Designing a nanobody against the toxin RelE

The starting design is a nanobody whose CDR3 runs along the N-terminal strand of its target, the addiction module toxin RelE from Bacteroidota, while CDR2 rests on a neighboring helix.

Target sequence: MKYTIKPLSQFMKAAKRLKKRYASFVEDYERLLDSLEANPALGTSLGNNMRKIRMGVVSKGKGKRGGLRVVTYTIIVAIEETHIYLVYIYDKSDQNNVTEAELKEILKRNNLL

Starting nanobody: EVQLLESGGGEVQPGGSLRLSCAASGFTFSGYTMSWYRQAPGKQREWVSTITASGYTYYAESVKGRFTISRDNAKNTLYLQMSSLRAEDTAVYYCAKRERILDGFSREIKIYWGQGTLVTVKP

Modelled complex:
């Protein structure tokens, strides 16, 4: 069995901004990867093989509401091979949610729809 | 050759306890994240618990508070202490070695499986 956790281009772009904002981001991202590695079904289902995950940010502090949100898309690409794509990441301070239309557009841009 | 040999399965009454063991060889046990998975008849194999090389532990929601994963690096042995067992815990339990093949922005993980040990919780 092989799992691949792979960030899409839009996720990487947003993550670069968040890394500049939060000093702990790299360590927080490593913890996210560790959690997904441990539990590939992490998060709340959004339907269409997508899930939403809460990601804590140590340097954000207790006085800030929410945390980061990560959206994943999981597909079986071959016998004994599963890909978990990191579709999008956002700060709850910047936006409350992300729409299905936005997520589908990201998937289409990456040839996953 | 990676070898994982599970033991400790058997029949138990609801509310009972079992301790599973996994003897590991063919690799430097202390350097790898280890997991337990399980597979009930007619269902997909599901993740149960993980312990990292550094000792951090993770649990599926369905077993949290009832199961405890541990490791003994001196004995190259992984453990799963199961308590408050329920009928839905009936499954073949698999020891798993987790190997990172790629670790960066992306991560690739290969999973090596043991042969499994059967746990039956009688109704």

Residues are numbered sequentially along each chain, not by an antibody scheme, and all mutations are in the binder. Binder Arg107, Ile109 and Ile111 form backbone hydrogen bonds with target Ile5, Tyr3 and Met1, respectively. Binder Arg100 and Arg107 make salt bridges to Asp34 and Glu37 on the target helix, and binder Trp47, Thr50 and Tyr58 gather around target Ala38. All structures and effects on binding come from predicting and evaluating complexes computationally, not from measurement.

Problem: How do T50I and Y58R together affect the starting design?

Solution: They are predicted to destabilize the complex. Both original residues lie against target Ala38, but the mutant cannot be placed reliably, so its contacts offer no explanation.

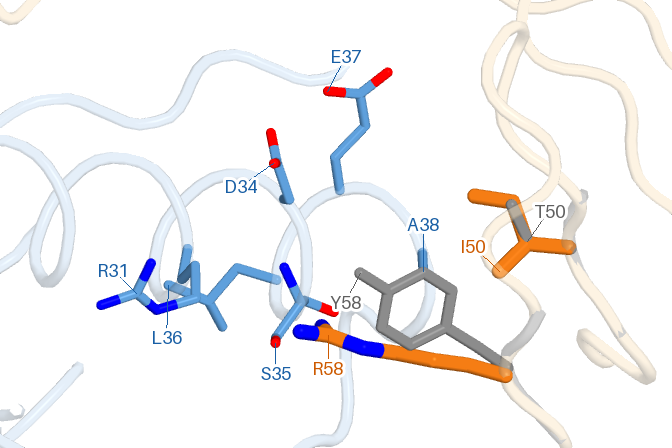
T50I and Y58R, overlaid on the earlier pose near target Asp34, Ser35 and Ala38, with old side chains gray, new ones orange and target residues blue. The close-ups each come from a single predicted structure, whose polar contacts are dashed; the text counts only contacts that most of the models share.

Problem: What happens with E108W and I111M?

Solution: This design is computed to be unfavorable relative to the start. Originally, binder Glu108 touches target Thr4, and binder Ile111 touches target Met1 and Tyr3. The new binding geometry is uncertain, and neither mutation can be singled out from this result.

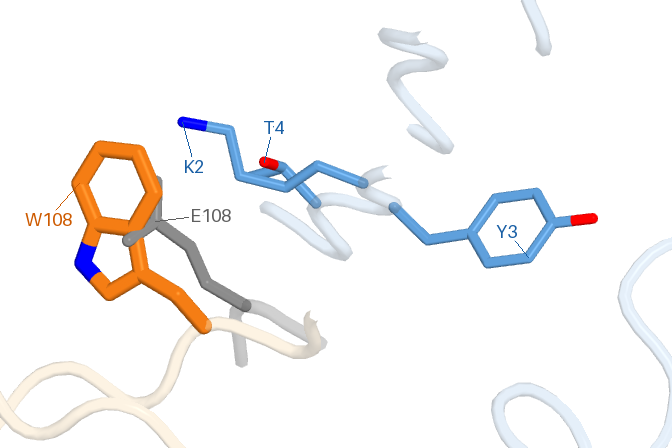
E108W, overlaid on the earlier pose beside target Lys2, Tyr3 and Thr4.

Problem: How does I109N with I111Y fare?

Solution: Destabilization is predicted, so the start remains the running best. Both isoleucines pair with the target backbone while supplying nonpolar packing. A polar asparagine or bulky tyrosine may disturb that arrangement, though no dependable pose is available to show it.

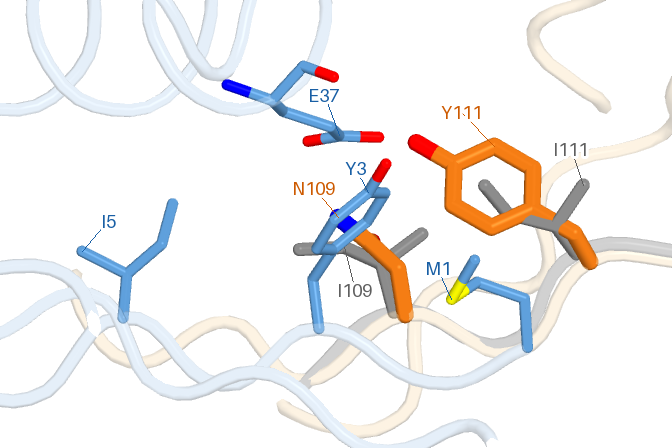
I109N and I111Y, overlaid on the earlier pose near target Met1, Tyr3, Ile5 and Glu37.

Problem: What follows from T52N and F105T?

Solution: The pair is predicted to stabilize the complex and joins the running best. Binder position 52 has no lasting target contact before or after. Binder Phe105 lies against target Met12, with a backbone hydrogen bond to Tyr29, whereas the smaller threonine rests on target Pro7. Binder Tyr58 and Ser106 also gain contacts with target Ser35 and Lys6, respectively. The loop may settle more comfortably, but neither mutation is tested alone.

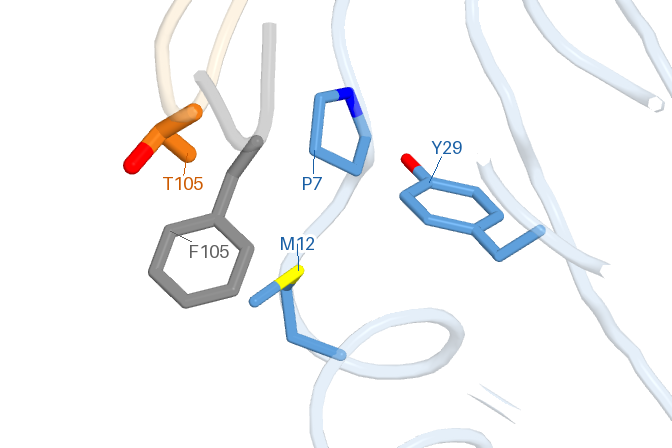
F105T with target Pro7, Met12 and Tyr29.

Problem: What do R98L and R107V do?

Solution: They are computed to be strongly favorable, and both are carried forward. Binder Leu98 packs against target Glu37, whose backbone the arginine had hydrogen-bonded. Binder Val107 keeps the backbone bond to target Ile5 but gives up contact with Leu33 and salt bridges to Glu30, Asp34 and Glu37. Meanwhile, binder Arg100 gains a bridge to target Glu30. Perhaps the clustered arginines were competing for one acidic patch, and valine may also suit the strand-like backbone.

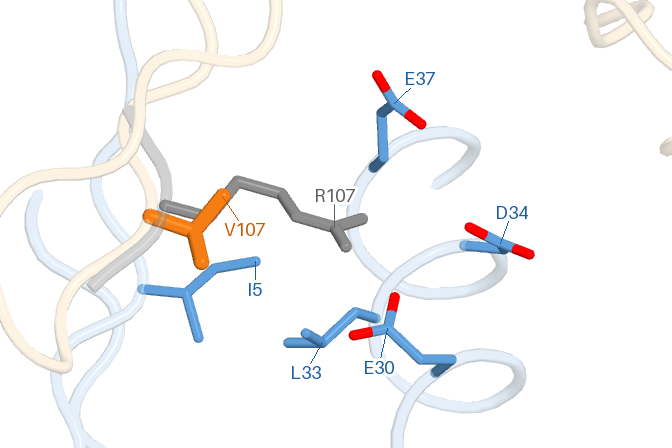
R107V with target Ile5, Glu30, Leu33, Asp34 and Glu37.

Problem: How does I109W compare with the running best?

Solution: It is predicted to destabilize the complex greatly. Binder Ile109 sits against target Tyr3 and Glu37. Tryptophan keeps those contacts and the backbone bond, and also reaches target Ile5 and Leu36, while binder Thr33 loses target Glu37. The large ring probably crowds the space between strand and helix.

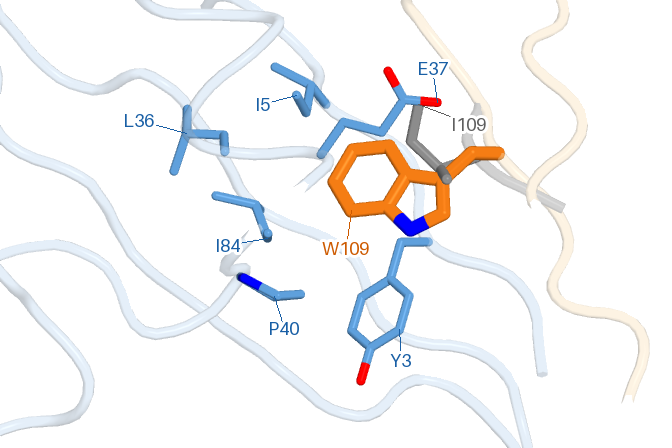
I109W among target Tyr3, Ile5, Leu36 and Glu37.

Problem: What is the effect of I111M alone?

Solution: Predicted stability is essentially unchanged, so isoleucine stays. Methionine preserves the backbone bond to target Met1 and the packing with Met1 and Tyr3. This casts suspicion on E108W in the earlier pairing, although the surrounding design has since changed.

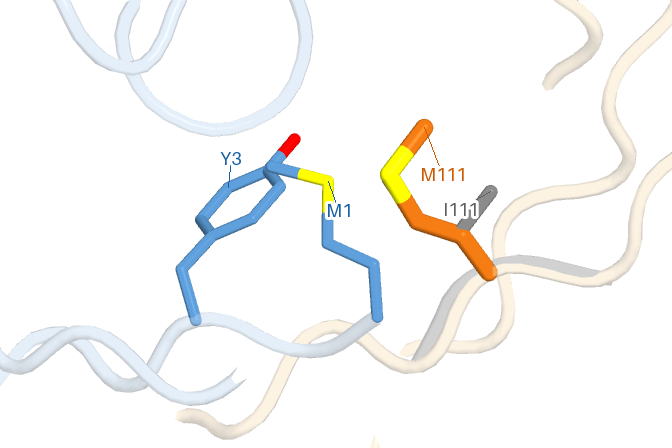
I111M beside target Met1 and Tyr3.

Problem: How does the complex respond to E108T?

Solution: The mutation is computed to be favorable and enters the running best. Binder Glu108 forms a salt bridge with target Lys2. Threonine gives that up but still touches Lys2, and adds packing and a hydrogen bond with target Thr4. A short, branched side chain with a hydroxyl appears well matched to this strand.

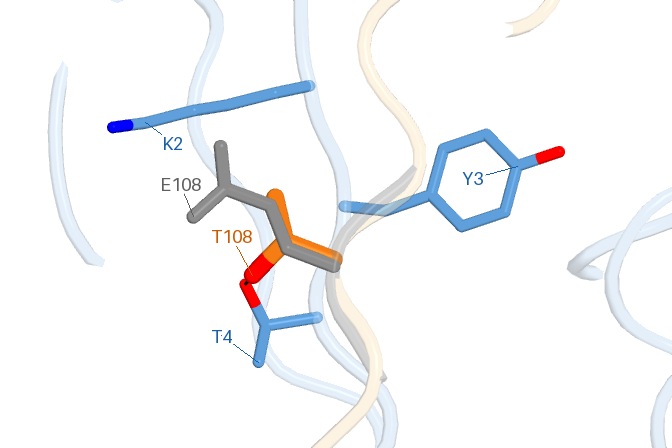
E108T opposite target Lys2, Tyr3 and Thr4.

Problem: What comes of S106I?

Solution: The computed effect is neutral, and serine is retained. Binder Ser106 only grazes the target from Thr4 to Pro7. Isoleucine packs against target Lys6, but binder Thr108 loses its packing with target Thr4, so the changes may cancel.

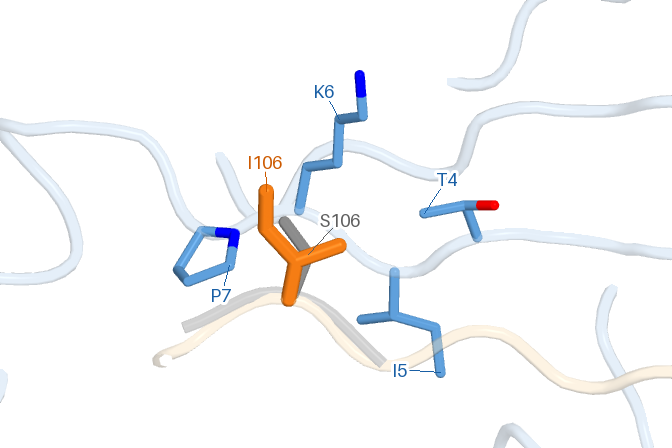
S106I alongside target Thr4, Ile5, Lys6 and Pro7.

Problem: What does T108G do?

Solution: Glycine is predicted to destabilize the complex. It loses threonine's packing with target Lys2 and Thr4 and the hydrogen bond to Thr4, and merely brushes the strand. Its flexibility may also loosen the neighboring backbone pairing.

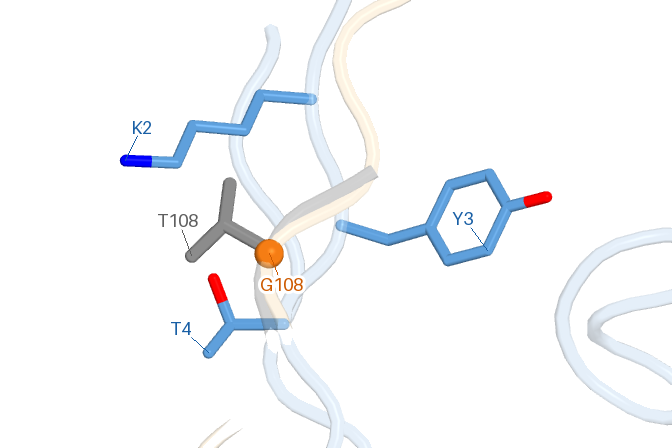
T108G opposite target Lys2, Tyr3 and Thr4.

Problem: How does I111V fare?

Solution: Little change is predicted, and the running best stands. The shorter valine loses target Tyr3 but keeps both the backbone bond and packing with target Met1, suggesting that Met1 is the more important partner here.

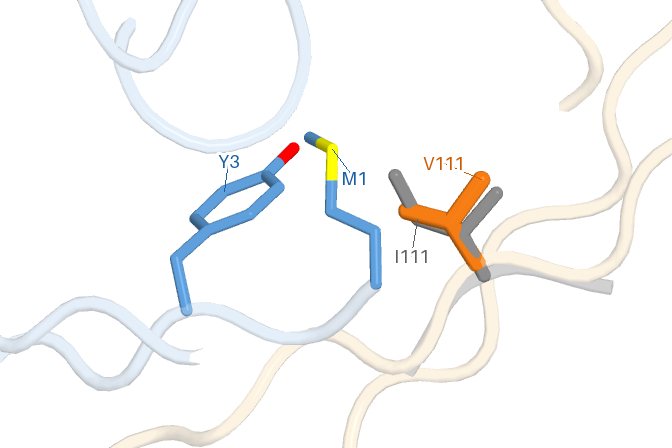
I111V beside target Met1 and Tyr3.

Problem: What happens with T33S?

Solution: It is computed to be about even and is not adopted. Binder Thr33 packs against target Glu37, whereas serine hydrogen-bonds to it. One modest interaction seems to substitute for the other.

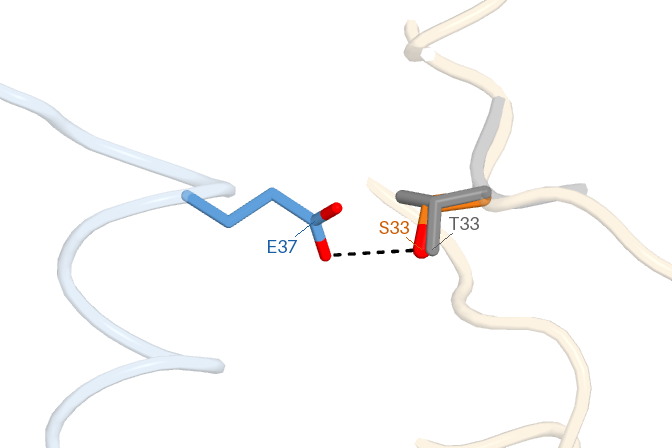
T33S next to target Glu37.

Problem: What results from combining Y58F and R100K?

Solution: The combination is computed to be unfavorable. Binder Phe58 retains tyrosine's contacts with target Asp34, Ser35 and Ala38. Binder Lys100, however, bridges only to target Glu37, where arginine also engages Glu30 and Asp34. Binder Thr33 and Leu98 lose their packing with that glutamate too. Losing arginine's broad charged group is a plausible cause, though the mutations are not separated.

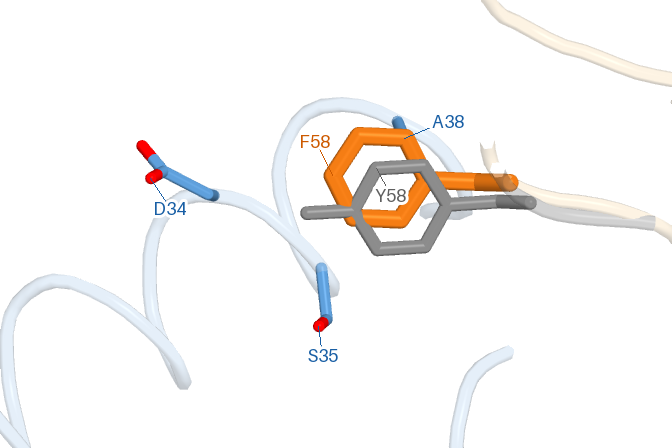
Y58F with target Asp34, Ser35 and Ala38.

Problem: How do Y58R and T105L affect the running best?

Solution: A large destabilization is predicted. Binder Arg58 still touches target Asp34 and Ser35 and adds a hydrogen bond to Ser35, but leaves Ala38. Binder Leu105 keeps target Pro7 and adds Met12. Both designs containing Y58R fare poorly, hinting that the helix prefers an aromatic ring here, but each carries another mutation.

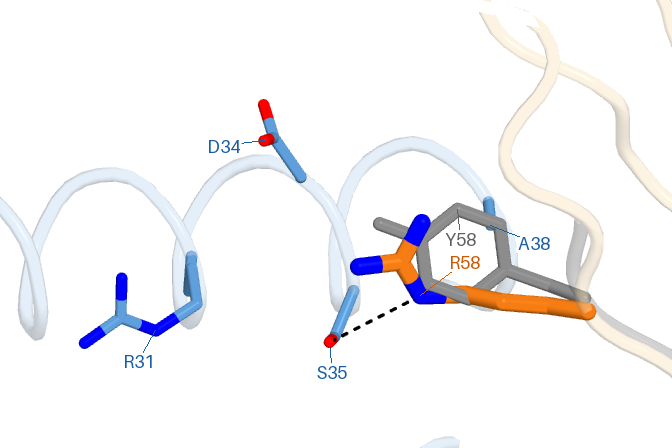
Y58R with target Arg31, Asp34, Ser35 and Ala38.

Problem: What is the outcome of T33R?

Solution: It is computed to be highly unfavorable. Arginine keeps threonine's contact with target Glu37 and adds salt bridges to Asp34 and Glu37. Yet binder Tyr58 loses target Ser35 and Ala38, and the hydrogen bond to the Ala38 backbone passes from binder Trp47 to binder Tyr37. Accommodating the long side chain may shift the nanobody on the helix.

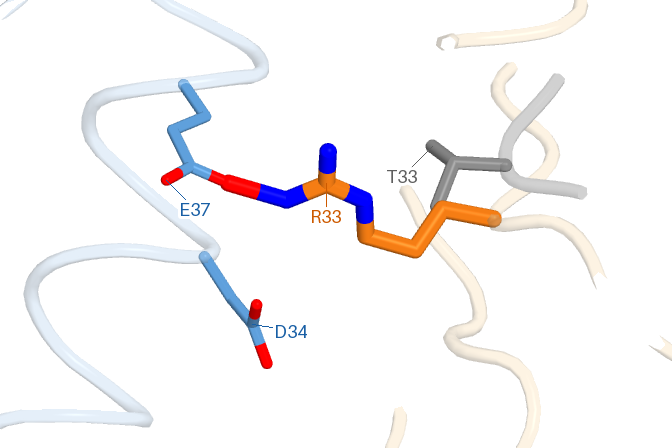
T33R near target Asp34 and Glu37.

Problem: What do T33H and I111L do together?

Solution: They are predicted to destabilize the complex sharply. Binder His33 makes no persistent contact in place of threonine's with target Glu37, and binder Arg100 loses its bridges to target Glu30 and Asp34. Binder Leu111 keeps the backbone bond and target Tyr3 but no longer packs against Met1. Either mutation could be responsible.

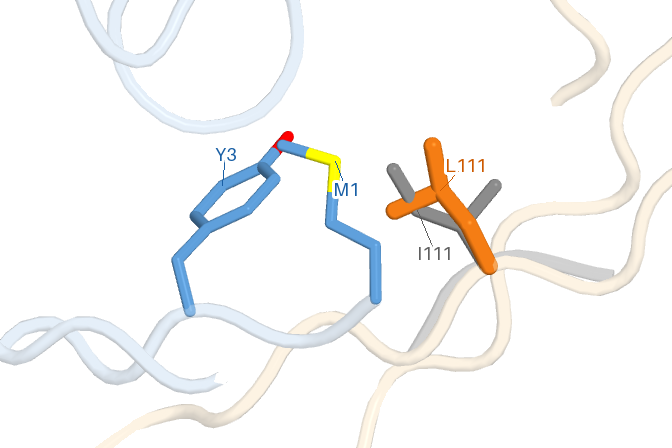
I111L beside target Met1 and Tyr3.

The best design overall carries T52N, R98L, F105T, R107V and E108T. It is computed to be far more favorable than the start, and its interface is modelled with confidence.

Final nanobody: EVQLLESGGGEVQPGGSLRLSCAASGFTFSGYTMSWYRQAPGKQREWVSTINASGYTYYAESVKGRFTISRDNAKNTLYLQMSSLRAEDTAVYYCAKLERILDGTSVTIKIYWGQGTLVTVKP

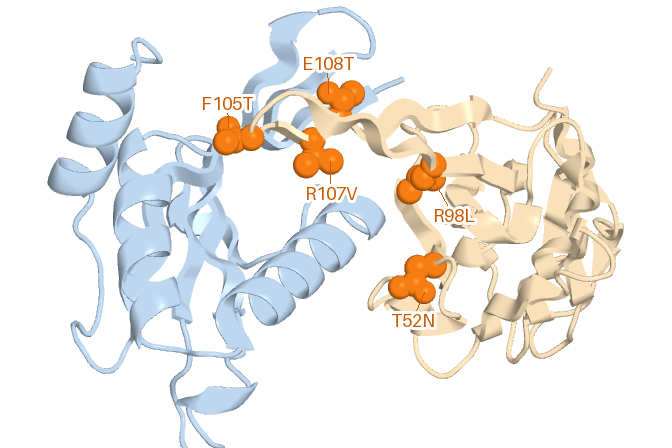
The final complex, with the target pale blue, the binder pale orange and side chains that differ from the start as orange spheres.

Against this target, the predictions favor a CDR3 that pairs with the backbone of target Ile5, Tyr3 and Met1 through binder positions 107, 109 and 111. Along that stretch they favor threonine at 108 and isoleucine at 109, and accept isoleucine, methionine or valine at 111. Binder Leu98, Thr105 and Val107 also belong to the favored design, though each is supported only as part of a pair.

On the target helix, the predictions favor binder Arg100 spanning the acidic patch, a small hydroxyl-bearing residue at binder position 33, and probably an aromatic ring at 58, joining binder Trp47 around target Ala38. They argue against glycine at 108, tryptophan at 109 and bulky side chains at 33, even where a larger residue offers extra packing or salt bridges.